# Substitutions in a nanobody against a phage tail assembly protein

The target was a phage tail assembly protein from Candidatus Hamiltonella defensa, possibly a single domain of it: MKSIALSKPIKVHNETISVLDIQEPTFDQVEKFGIPFSYSERGDMRLDTRSALAYLPELAGIPRSSAQQLALHDVFVASMTLVGFF

The starting nanobody, numbered sequentially along the chain: QVKLEESGGGLVQAGGSLRLSCAASGRTSSILHNGWFRQTPGKERELVAAINWSGTFTHYADSVKGRFTISRDNAKSTVYLQMNSLKPEDTAVYYCAASVRFGSFDYWGPGTQVTVSS

Backbone model:
């Protein structure tokens, strides 16, 4: 588990949170959502944003509607945190 | 802070096999991904294969899929590239690399020559 401080709070069920706790992906989640990054021919690692966004509600334990409230900066930080498990 | 050293290169006939090894020393616990790259004169260095620290994710260039296998032995801090069904086009200097953060490979070995004769 890794925690990130949100730059903008979000609402989860009737509470406002400013910290997002991101759990390690399970085997089943990896099977479902894939690997959230790829390599170019030159070896650059590129975020697979569609995959990362699919993981995020499940790994953070929040509804998808709450994840949609995240500021773009916080989405990026959460995505990089998620990739760090791999 | 990570040092990489390749071994196992050499001359081999087409259709043959070689196994490259990459020994890592230093702060090896900081390594997230390892990669094998190759470069021929006049061309840019290309990624051949990559593997994460747990060995659960591997990547291969299309030109080597089905012929090359990357693997790792974390107890020995060593990454391998098994190269089968070698072709003259595989002739290159092969580099081992390590990434300690997402986005780039930060540490590189000095390289080992692989020459595949027809």
């Amino acid at each position: 588990m890794k925690s990130i401080a949100l730059s903008k709070p979000i609402k989860v069920h009737n509470e406002t949170i400013s910290v997002l706790d991101i759990q390690e992906p399970t085997f089943d989640q990896v099977e479902k959502f894939g690997i959230p990054f790829s390599y170019s021919e030159r070896g650059d690692m590129r975020l697979d944003t569609r995959s990362a966004l699919a993981y995020l509600p499940e790994l953070a334990g929040i509804p998808r509607s709450s994840a949609q409230q995240l500021a773009l900066h916080d989405v990026f930080v959460a995505s990089m945190t998620l990739v760090g498990f791999f | 802070q990570v040092k990489l050293e390749e071994s196992g290169g050499g001359l081999v006939q087409a259709g043959g096999s070689l196994r490259l090894s990459c020994a890592a020393s230093g702060r090896t616990s900081s390594i997230l991904h390892n990669g094998w790259f190759r470069q021929t004169p006049g061309k840019e260095r290309e990624l051949v294969a990559a593997i994460n620290w747990s060995g659960t994710f591997t990547h291969y260039a299309d030109s080597v899929k089905g012929r090359f296998t990357i693997s790792r032995d974390n107890a020995k801090s060593t990454v391998y590239l098994q190269m089968n069904s070698l072709k003259p086009e595989d002739t290159a200097v092969y580099y081992c690399a390590a990434s300690v953060r997402f986005g780039s490979f930060d540490y590189w070995g000095p390289g080992t020559q692989v020459t595949v004769s027809s």

All structures and effects below were computed at the binding interface rather than measured.

## 1. S to D at position 99

The binder's S99, in CDR3, only grazed the target's M45. The substitution was predicted to diminish binding and was dropped. The variant had no reliable placement on the target, perhaps because a negative charge sits poorly beside a nonpolar methionine.

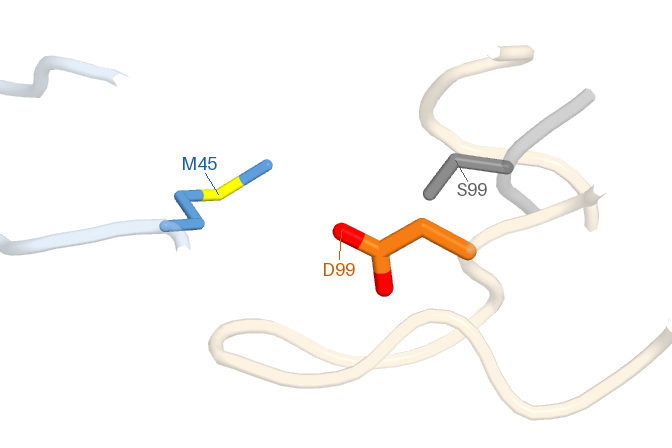
S to D at position 99 beside M45, with the old side chain in gray, the new in orange and the target in blue. Each close-up shows one of several predicted models, with close polar atoms joined by dashes; the discussion ignores those that don't recur across predictions.

## 2. H to R at position 33

H33, in CDR1, rested against the target's F37 and M45 and hydrogen-bonded to its Y39 and F86 backbone. Arginine was predicted to boost binding, and this variant became the running best.

R33 retained only the M45 and F86 contacts. Elsewhere, the binder's E44 settled against target R42, while its F57 left target Y39. Arginine's long, flexible stem may suit M45, but the contacts did not clearly explain the gain.

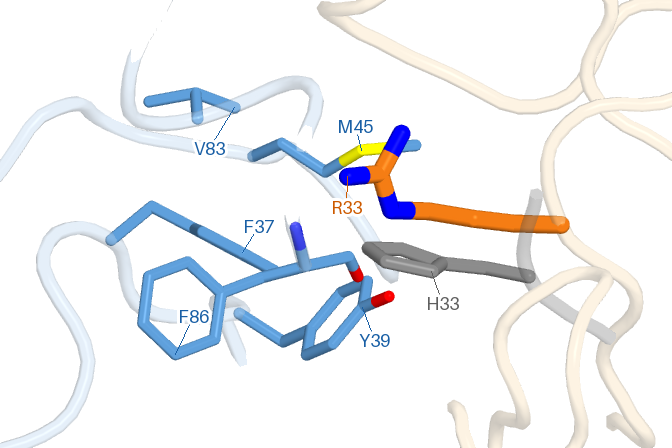
H to R at position 33, with target F37, Y39, M45, V83 and F86.

## 3. F to L at position 105

The ring of F105, in CDR3, lay against the target's Y39 and M45. Leucine was predicted to diminish binding sharply, so phenylalanine stayed. No dependable binding geometry emerged, suggesting that a smaller hydrophobic group could not replace the flat aromatic face.

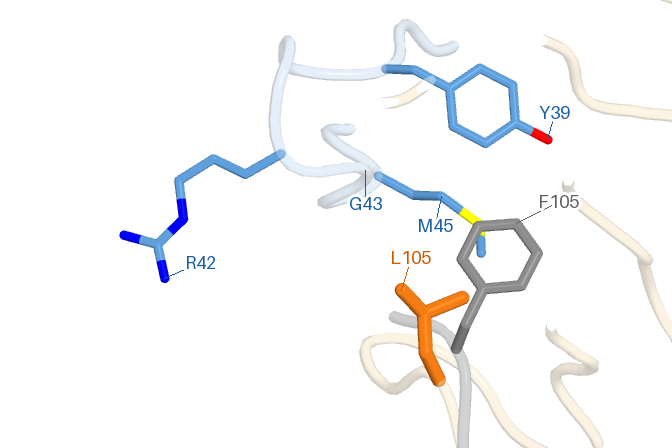
F to L at position 105, overlaid on the earlier pose, with target Y39, R42, G43 and M45.

## 4. S to N at position 104

S104, in CDR3, brushed the target's G43, D44 and M45. This substitution was predicted to diminish binding and was discarded.

N104 made no lasting contact. The binder's G103 also lost its backbone hydrogen bond to target M45, and F102 lost target F37 and R46. The larger amide probably nudged the loop away from this strand.

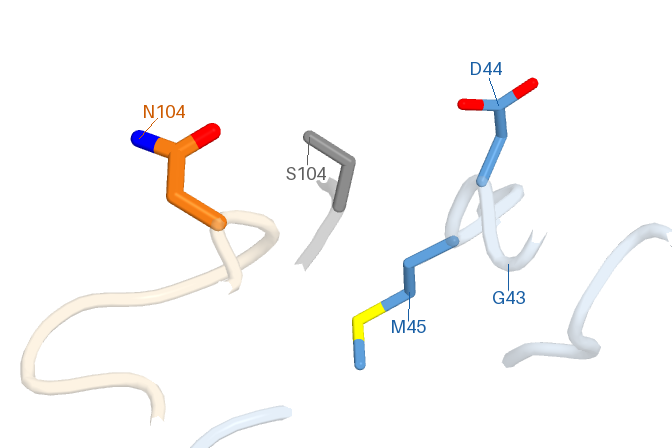
S to N at position 104, with target G43, D44 and M45.

## 5. F to Y at position 102

F102, in CDR3, nestled among the target's F37, M45, R46, L47, M80 and V83. Adding a hydroxyl was predicted to diminish binding, and the running best stood. The variant's placement was uncertain, but a polar tip would plausibly be costly in this largely hydrophobic pocket.

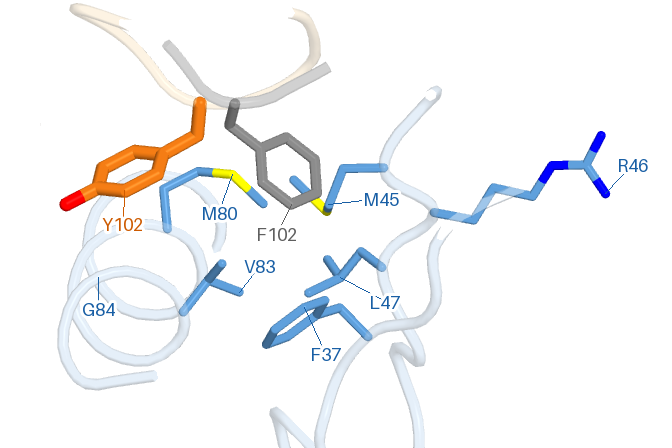
F to Y at position 102, with target F37, M45, R46, L47, M80, V83 and G84.

## 6. F to S at position 105

This step replaced the binder ring that leaned on the target's Y39 and M45. Serine was predicted to diminish binding greatly and was rejected. As with leucine, no trustworthy pose resulted, supporting the idea that this spot needs a broad aromatic surface.

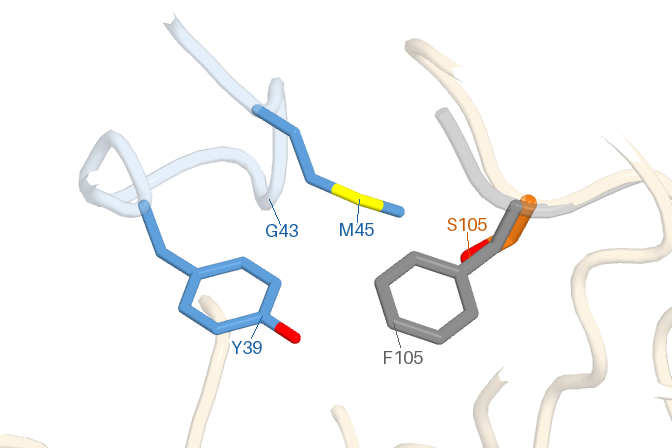
F to S at position 105, overlaid on the earlier pose, with target Y39, G43 and M45.

## 7. S to E at position 99

The binder's S99 still had just a glancing contact with target M45. Glutamate was predicted to diminish binding severely and was not kept. The complex could not be modelled with confidence. Both acids had now fared poorly, pointing to their shared charge as the likely problem.

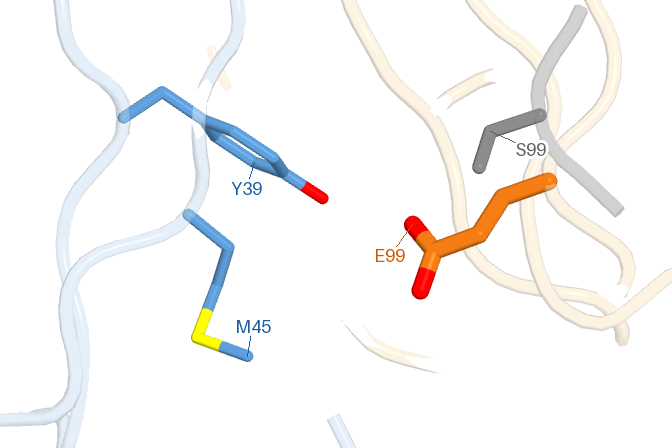
S to E at position 99, with target Y39 and M45.

## 8. W to S at position 53

W53, in CDR2, had no persistent contact with the target. Serine was predicted to boost binding and joined R33 in the running best. S53 made no lasting contact either, so the contacts left this gain unexplained.

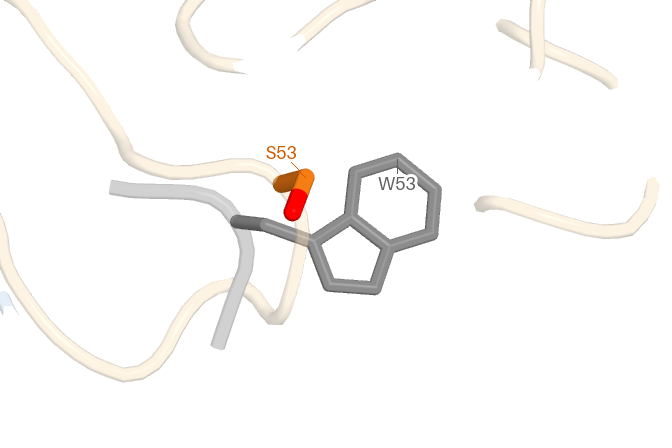
W to S at position 53, with no target residue near enough to draw.

## 9. R to F at position 33

In the running best's model, R33 touched only the target's M45. Phenylalanine was predicted to diminish binding markedly, so arginine remained. The variant found no convincing pose. Unlike histidine and arginine, its side chain cannot hydrogen-bond, which may matter near the hydroxyl of target Y39.

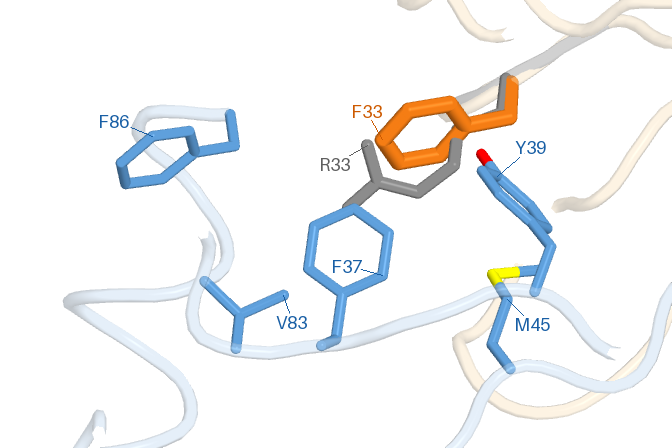
R to F at position 33, overlaid on the earlier pose, with target F37, Y39, M45, V83 and F86.

## 10. G to N at position 103

G103, in CDR3, formed a backbone-to-backbone hydrogen bond with the target's M45. The substitution was predicted to diminish binding strongly and was set aside. N103 merely skimmed M45, without that bond. Glycine's small size and flexibility probably let the two backbones meet.

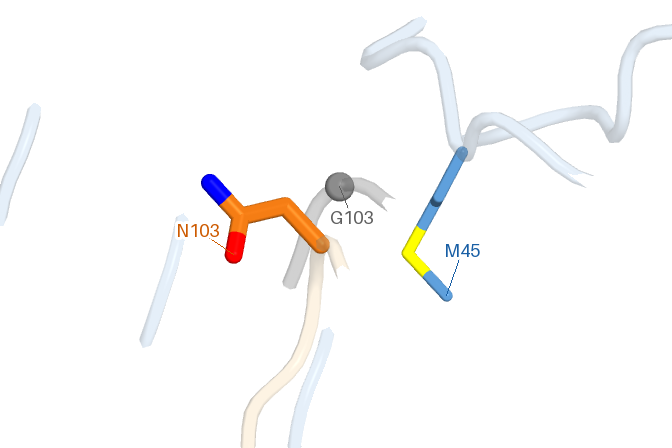
G to N at position 103, with target M45.

## 11. S to L at position 99

Here leucine replaced the binder serine at the edge of target M45. It was predicted to boost binding and was carried forward with R33 and S53.

L99 pressed against M45. The binder also gained hydrogen bonds from R33 to target Y39 and from S104 to target D44, although F102 lost target F37. Leucine likely gave the methionine the nonpolar partner that serine and the acids could not.

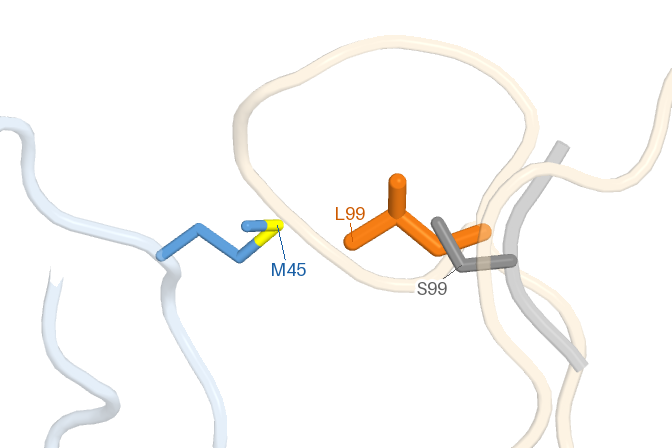
S to L at position 99, with target M45.

## 12. R to H at position 33

R33 now hydrogen-bonded to the target's Y39 and lay along its M45. Restoring histidine was predicted to diminish binding, so the running best was unchanged.

H33 touched target F37 and Y39 and hydrogen-bonded to Y39 and the F86 backbone, but missed M45. The binder's F57 lost target I35 and F86, and F105 lost target G43. Those losses may have outweighed histidine's extra contacts.

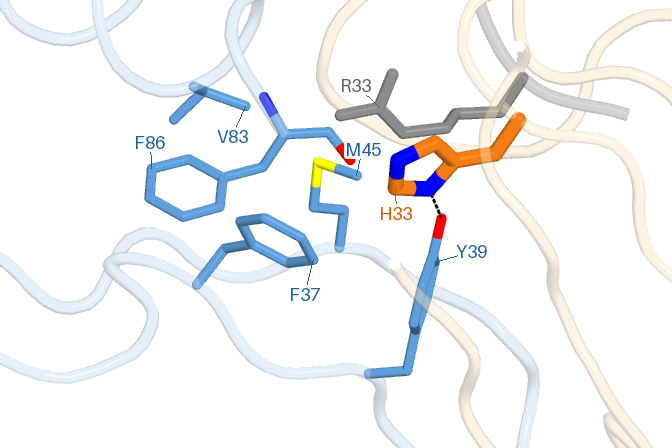
R to H at position 33, with target F37, Y39, M45, V83 and F86.

## 13. A to L at position 50

The methyl group of A50, in CDR2, sat against the target's Y39. Leucine was predicted to diminish binding substantially and was dropped. No credible pose was obtained. The binder's L47, H59 and F105 also surrounded that tyrosine, probably leaving little room for a larger side chain.

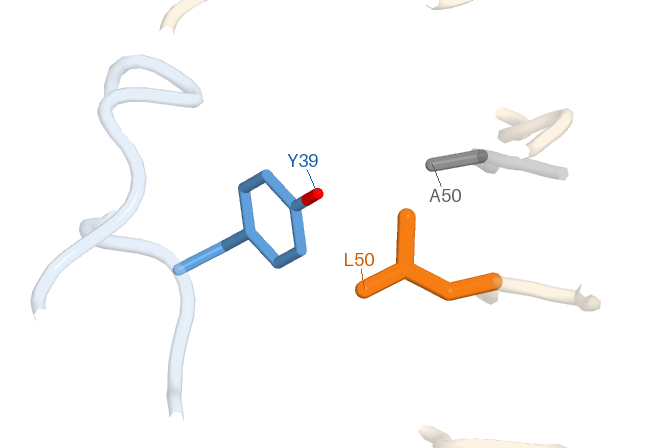
A to L at position 50, with target Y39.

## 14. F to P at position 102

F102 contacted the target's M45, R46, L47, M80 and V83. Proline was predicted to diminish binding heavily and was not adopted.

P102 kept M45, L47 and M80 and reached F76, but lost R46 and V83. New contacts appeared, including a hydrogen bond from the binder's S53 to the target's G84 backbone. However, R33 lost its hydrogen bond to target Y39, and the framework's F37 and L47 lost their links to target G43 and E41, respectively. The short, rigid proline probably underfilled the pocket and shifted the binder.

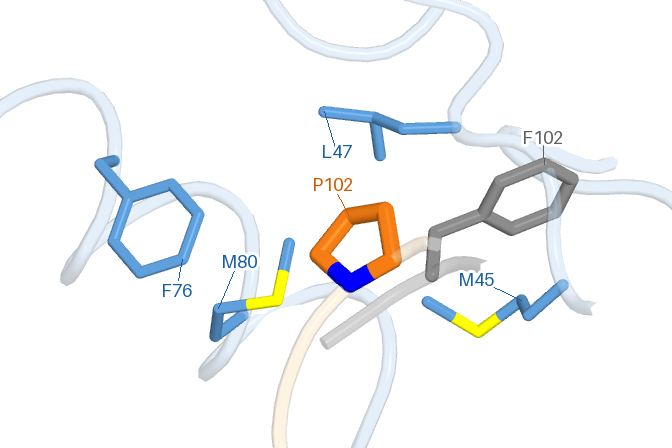
F to P at position 102, with the old binder overlaid on the new pose and target M45, L47, F76 and M80.

## 15. F to Y at position 102

This substitution returned with S53 and L99 in place, and with F102 still contacting target M45, R46, L47, M80 and V83. This time it was predicted to diminish binding sharply, and phenylalanine was retained.

Y102 hydrogen-bonded to the backbone of target L47 but otherwise touched only M45 and M80, while the binder's F105 lost target G43. The new bond apparently could not make up for a poorer fit.

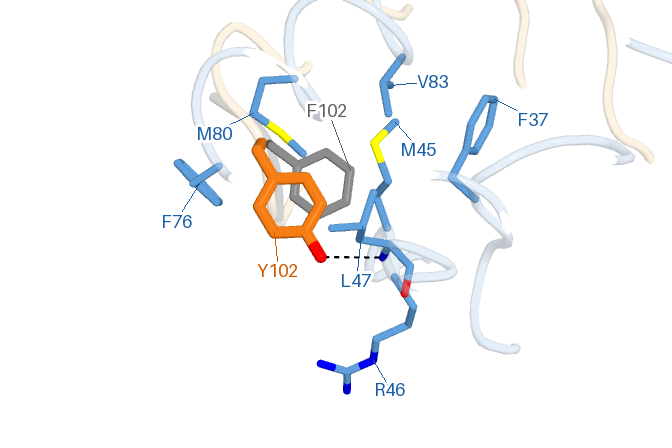
F to Y at position 102, with target F37, M45, R46, L47, F76, M80 and V83.

## 16. R to F at position 33

Phenylalanine was retried with L99 present, replacing an R33 that touched target M45 and hydrogen-bonded to target Y39. Again it was predicted to diminish binding greatly and was rejected. The pose was once more unreliable, consistent with a need for a polar group here.

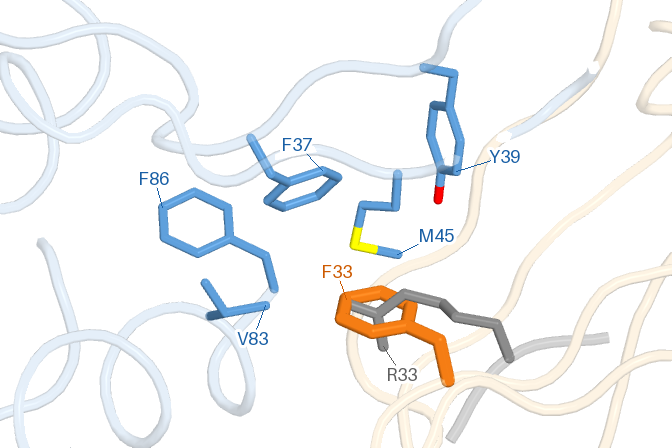
R to F at position 33, with target F37, Y39, M45, V83 and F86.

## The final design and what the target wants

The best design came from step 11 and combined R33, S53 and L99: QVKLEESGGGLVQAGGSLRLSCAASGRTSSILRNGWFRQTPGKERELVAAINSSGTFTHYADSVKGRFTISRDNAKSTVYLQMNSLKPEDTAVYYCAALVRFGSFDYWGPGTQVTVSS

Relative to the start, these substitutions were predicted to boost binding greatly, though the modelled interface was only moderately confident.

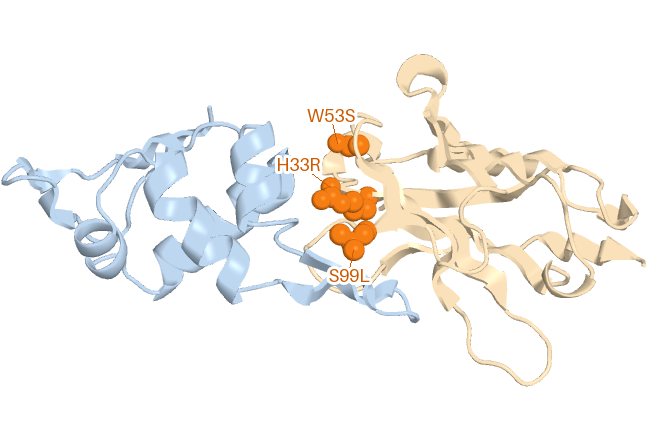
The final complex, with the target in pale blue, the binder in pale orange and the substituted side chains as orange spheres.

The predictions favored a binder that enclosed the target's Y39 and M45 and filled the pocket between its strand residues M45 to L47 and helix residues M80 and V83. On the binder, that meant phenylalanine at 102 for the pocket, phenylalanine at 105 and a small alanine at 50 against Y39, and a nonpolar leucine at 99 against M45. Arginine at 33 served both of those target residues. Glycine at 103 and serine at 104 allowed hydrogen bonds to the target's M45 backbone and D44. Serine was preferred over tryptophan at 53, for unclear reasons.

Other binder contacts went untested: E44 formed a salt bridge with target R42, L47 bonded to the target's E41 backbone, and N52 and F57 met target F86.

The predictions argued against acids at 99, extra bulk at 50, 103 or 104, losing the ring at 105, tyrosine or proline at 102, and phenylalanine at 33.